# Fitting a minibinder to a pentatricopeptide repeat surface

The site on this Triticeae pentatricopeptide repeat-containing protein poses a problem of mixed chemistry. Tryptophans, valines and a histidine lie among acidic and basic side chains, so a binder must cover nonpolar surface while accommodating charges that need either water or a partner.

Target sequence: MERTVYLETSKKEEQKPDNWGNPRKINSGLAQDVFLTNSIIDMYSKYGLIDEVRLVFDRAEERDEASWNLLLSAYVRMGWPEVAVHVLVWMHRSGVKLDSFALGGILKACSELQGSEDVRRMLHGCVVKVGLDLDMFVGSAMVDMYAKNGGLEEAIKVFDCIPNQNAVVYGAMIAGFARLGNDPCPEAL

The starting design is a minibinder of 63 residues: MERLKKRYKELMERLDELMQEMYRVFRNPNSTPEEKYEIERKLMDVYEQLDEVEEQMREVERQ

Here is the predicted structure of the unmutated complex.
């Protein structure tokens, strides 16, 4: 599949990158079509071309929720979930609605960051600010994020705030306690 | 209210500038952790100021 995607991108030279740089060609409809713009962002992101992702995103006349989520995904793919969190704040203050799926992806990426407690706390604040802190999917992802990173006190606080705790959320807490390596001493049993 | 709206716009312009700066810092392979921390600190300061302005705007609307 990846080889096929590369070859298809090469065949898509019919979009003629030289025409892409022409402001009148862009304004004649190509850059105004948010679906096409998003497809181009997605393509560049999959090839790791982050500069082109930014250029297309910044030059787009219209951006929708998908445009922003593609930018977020591109930063996560680059290994910069820190940048993605700041983009989330930018989205929110720009009036773009955040959804639980986008937040879940960034929460997962941030759970794998080393030494980035400030970024994780900022992401938590963003989740609370947009009102998704009580969402089951986002809540479970936050519990897992904190549990993986030695933040069990924070994980417990998030867990206690989730209105409908389920097996997934309990599993994340149990796994977090197991990661602390607190095996019971046999004589304590 | 108009003063608060003007300040909000100024802070959003500052936010846009800092987001571009953060991108430049992160894509530069020679950037130090200190440089990355400093740009994040500046962004967090703008967020705090935006929060303050938003709260002041809500207070005016309640009156």
């Amino acid at each position: 599949m990846e080889r096929t995607v590369y070859l298809e991108t090469s065949k898509k030279e019919e979009q003629k990158p030289d025409n892409w740089g022409n402001p009148r060609k862009i304004n004649s409809g190509l850059a105004q079509d948010v679906f096409l713009t998003n497809s181009i962002i997605d393509m560049y992101s999959k090839y790791g071309l982050i500069d082109e992702v930014r250029l297309v995103f910044d030059r787009a006349e219209e951006r929708d929720e998908a445009s922003w989520n593609l930018l977020l995904s591109a930063y996560v793919r680059m290994g910069w979930p820190e940048v993605a969190v700041h983009v989330l704040v930018w989205m929110h203050r720009s009036g773009v609605k955040l959804d639980s799926f986008a937040l879940g992806g960034i929460l997962k990426a941030c759970s794998e960051l080393q030494g980035s407690e400030d970024v994780r706390r900022m992401l938590h604040g963003c989740v609370v600010k947009v009102g998704l802190d009580l969402d089951m999917f986002v809540g479970s992802a936050m519990v897992d994020m904190y549990a993986k990173n030695g933040g069990l006190e924070e994980a417990i606080k998030v867990f206690d705030c989730i209105p409908n705790q389920n097996a997934v959320v309990y599993g994340a807490m149990i796994a977090g306690f197991a990661r602390l390596g607190n095996d019971p001493c046999p004589e304590a049993l | 209210m108009e003063r608060l709206k003007k300040r909000y716009k100024e802070l959003m312009e500052r936010l846009d500038e800092l987001m571009q700066e953060m991108y430049r810092v992160f894509r530069n392979p020679n950037s130090t952790p200190e440089e990355k921390y400093e740009i994040e600190r500046k962004l967090m300061d703008v967020y705090e100021q935006l929060d303050e302005v938003e709260e002041q705007m809500r207070e005016v609307e309640r009156q």

All structures here are computed, and every verdict on binding comes from those models, with nothing measured.

At the start, the binder's first helix lays Leu15, Met19, Met22 and Phe26 along the target stretch from Trp80 to Trp90. Its second helix meets the target's His86, Val89, Arg93, Met122 and Lys129. Each round alters the incumbent, the best design so far, and is judged against it.

## The first helix and its charged neighbours

Round 1 tries Q20D. Carrying this substitution, the design is predicted to bind more strongly than the starting one. Binder Gln20 has no lasting contact with the target, whereas Asp20 forms a salt bridge with target Arg54. It also sits near the like charge of target Asp58, but the attraction plausibly outweighs the repulsion. Q20D is carried forward.

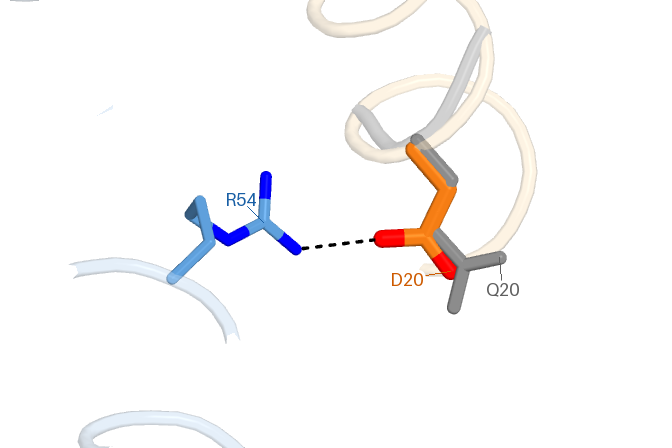
Q20D beside target Arg54, with the old side chain in gray, the new one in orange and the target residue in blue. Dashes in these pictures mark polar contacts in a single prediction; a bond that most other predictions lack is treated as absent in the text.

Round 2 makes F26Y, and predicted affinity shows no real departure from the incumbent. Either ring rests against target Trp80, Glu82 and Val83. The added hydroxyl gains no hydrogen bond to the target, which may explain the tie. Phe26 stays.

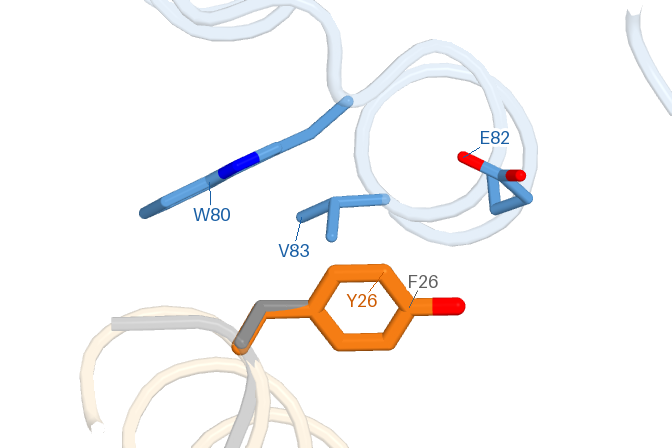
F26Y with target Trp80, Glu82 and Val83.

In round 3, the expected effect of M22N is weaker binding. Binder Met22 lies against target Val83 and His86, while the shorter, polar Asn22 only grazes them and Glu82. Lost nonpolar contact is the likely cost, despite a new contact between binder Met12 and target Trp90. The substitution is dropped.

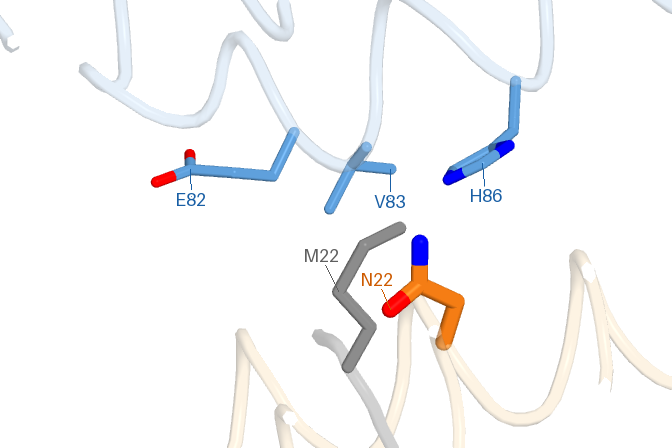
M22N with target Glu82, Val83 and His86.

Round 4 combines D16E/F26Y/R27A, and one would expect this variant to bind more tightly than the incumbent. Binder Asp16 hydrogen-bonds to target Trp90, whereas the longer Glu16 lies against it. Tyr26 keeps the partners of Phe26. Ala27 gives up the arginine's salt bridge to target Asp51 and only brushes target Trp80.

Elsewhere, binder Met22 and Tyr23 gain contact with target Glu82 and Asp51, respectively, and the binder's own Asp51 loses its bridge to target Lys129. F26Y alone makes little difference, and neither of the others is tested alone, so the credit belongs to the set. All three are kept.

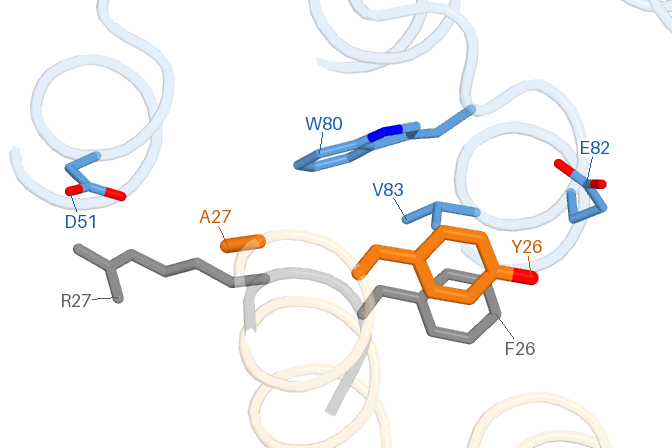
F26Y/R27A with target Asp51, Trp80, Glu82 and Val83.

## Across both helices

Round 5 introduces M22V/L50Y/E54I, which is predicted to make a far weaker binder. In the incumbent, Met22 covers target Glu82, Val83 and His86, while on the second helix Leu50 leans on target Arg93 and Glu54 pairs with its charge. The variant cannot be placed reliably on the target, so its contacts are unknown. A shorter side chain, a bulkier one and a lost charge could each contribute. None is kept.

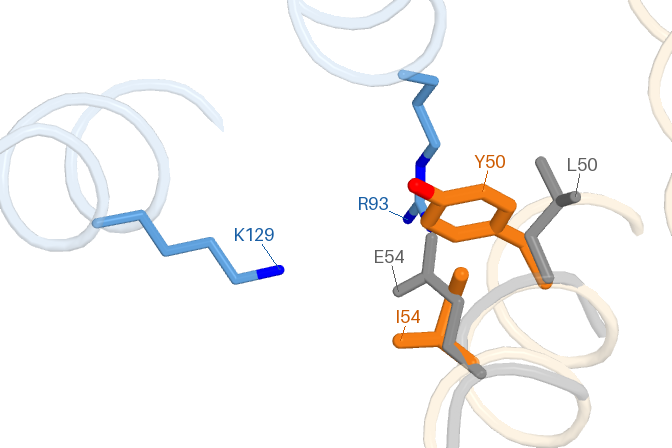
L50Y/E54I laid onto the earlier design's pose, with target Arg93 and Lys129.

Round 6 brings Y23R/Y26Q/L43V, with a steep decline in predicted affinity. Binder Tyr23 ordinarily sits among target Ile50, Asp51, Arg54 and Tyr75, hydrogen-bonding to that aspartate. Tyr26 covers the target's Trp80 patch, and Leu43 meets target His86. Again no trustworthy arrangement emerges. Removing two rings and putting a positive charge near target Arg54 may hurt, but the three effects cannot be separated. The incumbent stands.

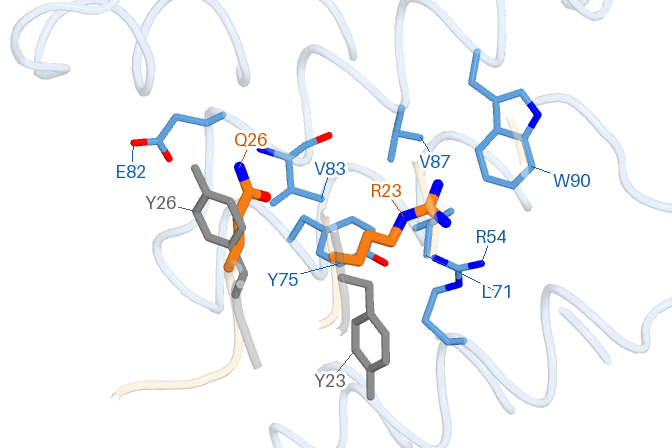
Y23R/Y26Q laid onto the earlier design's pose, with target residues including Arg54, Tyr75, Glu82 and Val83.

## Between the target's Trp90 and Tyr75

In round 7, the modelled effect of M19Y is much weaker binding. Binder Met19 fits against target His86, Val87 and Trp90. Tyr19 still touches His86 and Trp90 and even hydrogen-bonds to their backbone, but it loses Val87. Binder Leu15 and Glu16 also lose target Trp90, and Met22 loses target Glu82. The rigid ring seems to disrupt more than its hydrogen bonds repay, and Met19 stays.

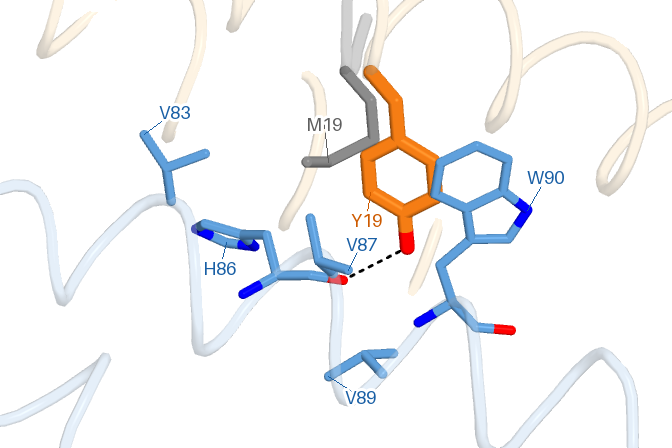
M19Y with target Val83, His86, Val87, Val89 and Trp90.

Round 8 tests E16M, which one would expect to bind far more weakly than the incumbent. Both side chains lie against target Trp90, so the contacts do not explain the drop. Glu16 is retained.

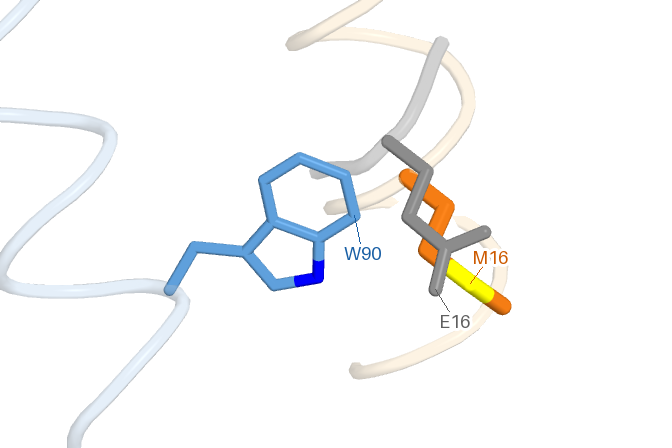
E16M beside target Trp90.

With Y23H, in round 9, the binder is predicted to be stronger. His23 keeps the tyrosine's contacts with target Ile50, Arg54 and Tyr75. It no longer presses against target Asp51, but preserves that hydrogen bond and adds one to Tyr75. Binder Asp51 also regains its bridge to target Lys129. A smaller ring with two nitrogens may suit this partly polar corner, and the variant becomes the incumbent.

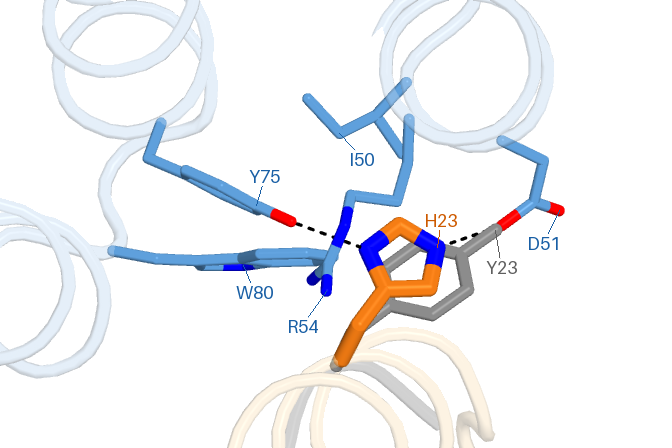
Y23H with target Ile50, Asp51, Arg54, Tyr75 and Trp80.

Round 10 applies M19A/M22I/E35D, and computed affinity stays about level. Ala19 loses target His86 and Val87 but keeps Trp90 and a backbone hydrogen bond with target Arg54. Ile22 covers target Val83 and His86 as methionine does, consistent with a preference for nonpolar bulk there. Neither acid at binder position 35 engages the target steadily, while binder Glu40 gains a hydrogen bond to target His86. The set is not adopted.

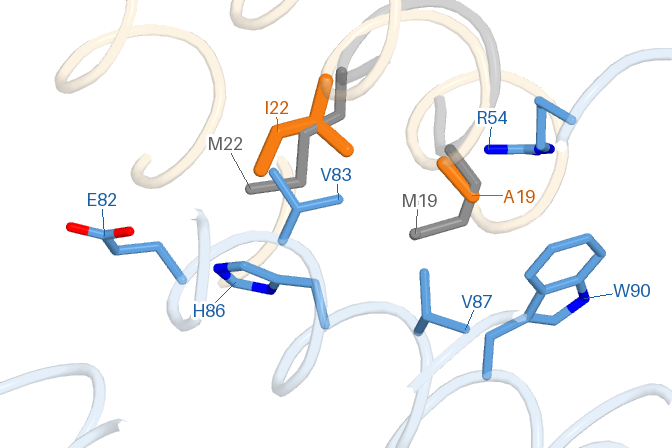
M19A/M22I with target Arg54, Glu82, Val83, His86, Val87 and Trp90.

Round 11 isolates M19A, whose expected effect is neither stronger nor weaker binding. Alanine again keeps target Trp90 and the backbone bond with Arg54 while giving up His86 and Val87, and binder Met44 loses target Met122. The methionine's extra contacts appear dispensable, but with no gain the incumbent stands.

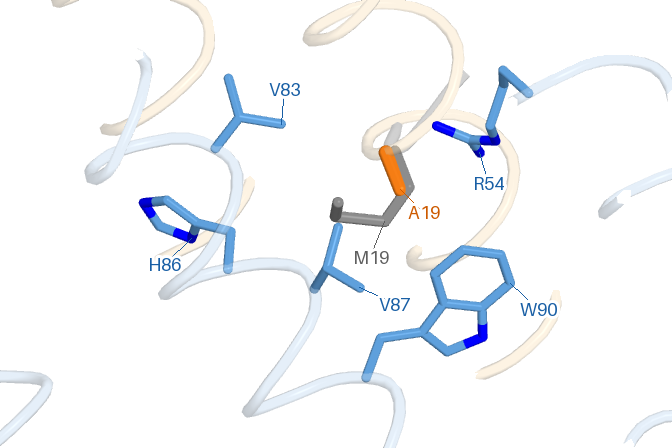
M19A with target Arg54, Val83, His86, Val87 and Trp90.

Round 12 makes L15K, and one would expect much weaker binding. Binder Leu15 rests on target Trp90, whereas Lys15 hardly reaches it, and binder Glu16 loses that ring as well. A flexible, charged side chain that favors water probably covers the indole poorly. Leu15 stays.

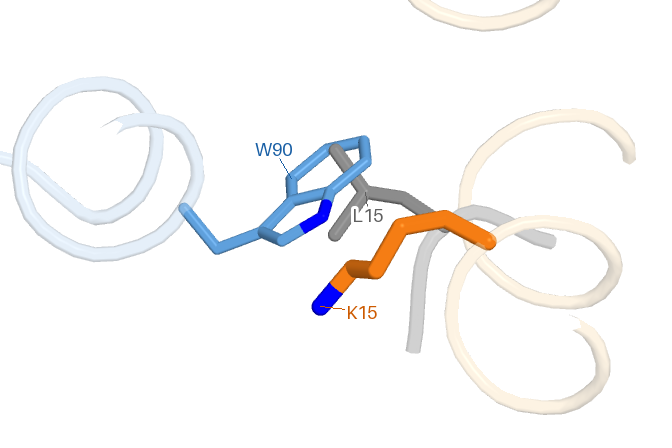
L15K beside target Trp90.

## The binder's loop and the helices on either side

Carrying P29K, the round 13 design is predicted to bind much like the incumbent. Neither residue at this loop position makes steady contact with the target, which fits the result. Binder Tyr47 gains a backbone hydrogen bond with target Arg93, without evident benefit. Pro29 remains.

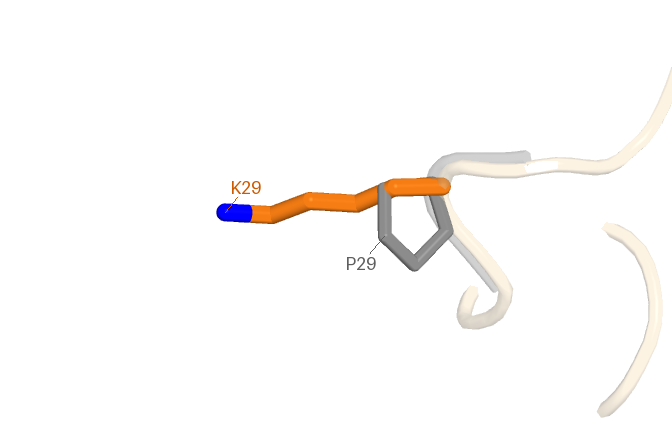
P29K, with no target residue near enough to be drawn.

Round 14 tries H23K/A27I/E40T, and predicted affinity falls sharply. In the incumbent, His23 occupies the corner by target Tyr75, Ala27 skims target Asp51 and Trp80, and Glu40 meets target His86. The variant is modelled in a different pose: Lys23 touches target Ile156 and bridges to Asp160, Thr40 meets target Phe177 and Ala178, and Ile27 has no stable partner. Losing the histidine's hydrogen bonds may help dislodge the binder, though no single substitution can be blamed. All are discarded.

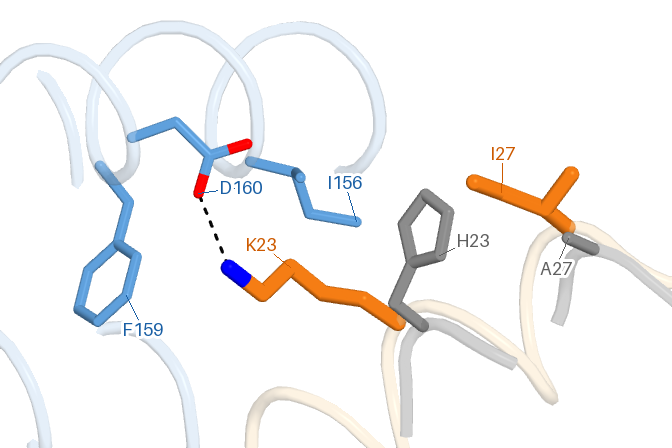
H23K/A27I with the old binder laid onto the new pose, beside target Ile156, Phe159 and Asp160.

In round 15, the expected effect of Y26R/L43E/Y47F is far weaker binding. The incumbent's Tyr26 covers target Trp80, Glu82 and Val83, and its Leu43 touches target His86. Its Tyr47 meets target His86 and Val89, hydrogen-bonding to the histidine. The variant has no dependable pose. Two new charges at packing positions and the lost hydroxyl are all possible causes, and the set is rejected.

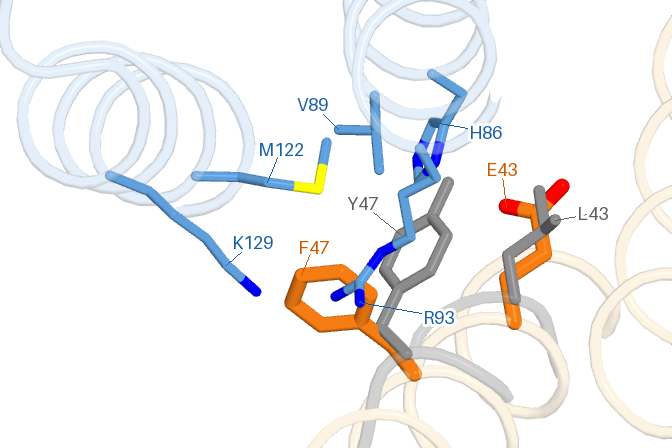
L43E/Y47F laid onto the earlier design's pose, with target His86, Val89, Arg93, Met122 and Lys129.

Round 16 tests E34R, which one would expect to bind about as tightly as the incumbent. This second-helix position has no consistent target partner with either charge, so the reversal probably matters little to the interface. Glu34 stays.

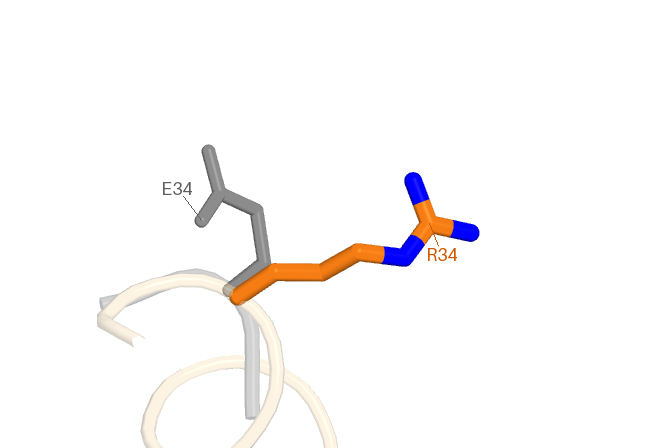
E34R, with no target residue close enough to show.

With M19F, in round 17, the binder is predicted to be weaker. Phe19 keeps target Val87 and Trp90 and reaches Arg54, Tyr75 and Val83, but loses His86 and the backbone hydrogen bond with Arg54. Binder Glu40 gains a hydrogen bond to target His86. The penalty is milder than for tyrosine, yet with alanine tolerated, both results suggest that an aromatic ring fits poorly here, however many neighbours it touches. Met19 stays.

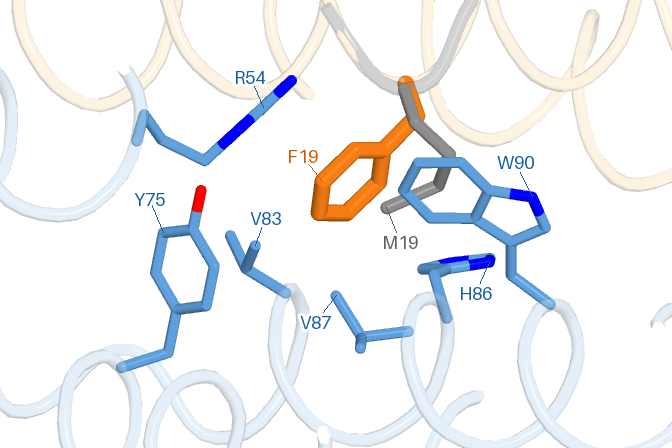
M19F with target Arg54, Tyr75, Val83, His86, Val87 and Trp90.

## The whole interface

The best design is the round 9 variant, which carries D16E/Q20D/Y23H/F26Y/R27A. Its interface is modelled with confidence, and it is predicted to bind far better than the start.

Final sequence: MERLKKRYKELMERLEELMDEMHRVYANPNSTPEEKYEIERKLMDVYEQLDEVEEQMREVERQ

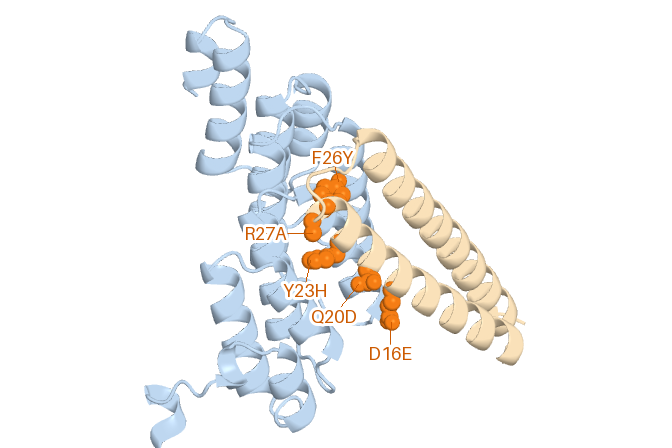
The final complex, with the target in pale blue, the binder in pale orange and the side chains that differ from the start as orange spheres.

The predictions favor a first helix that covers the target's nonpolar stretch: leucine at binder position 15 against Trp90, a sizeable nonpolar side chain at 22 against Val83 and His86, and phenylalanine or tyrosine at 26 against Trp80. Position 19 accepts methionine or alanine.

Around these, they favor histidine at 23 to hydrogen-bond with target Asp51 and Tyr75, glutamate over methionine at 16, and aspartate at 20, although its salt bridge to target Arg54 is absent from the final model. Alanine at 27 is supported only as part of a set.

On the second helix, the favored design keeps Glu40, Leu43 and Tyr47 around target His86, Leu50 on target Arg93, and acids at 51 and 54 opposite target Arg93 and Lys129, though none of these is tested alone. The substitutions at 29, 34 and 35, which lack steady target contacts, appear to change little. The predictions argue against lysine at 15, aromatic rings at 19, a short polar residue at 22, and changing the chemical character of several well-seated interface residues at once.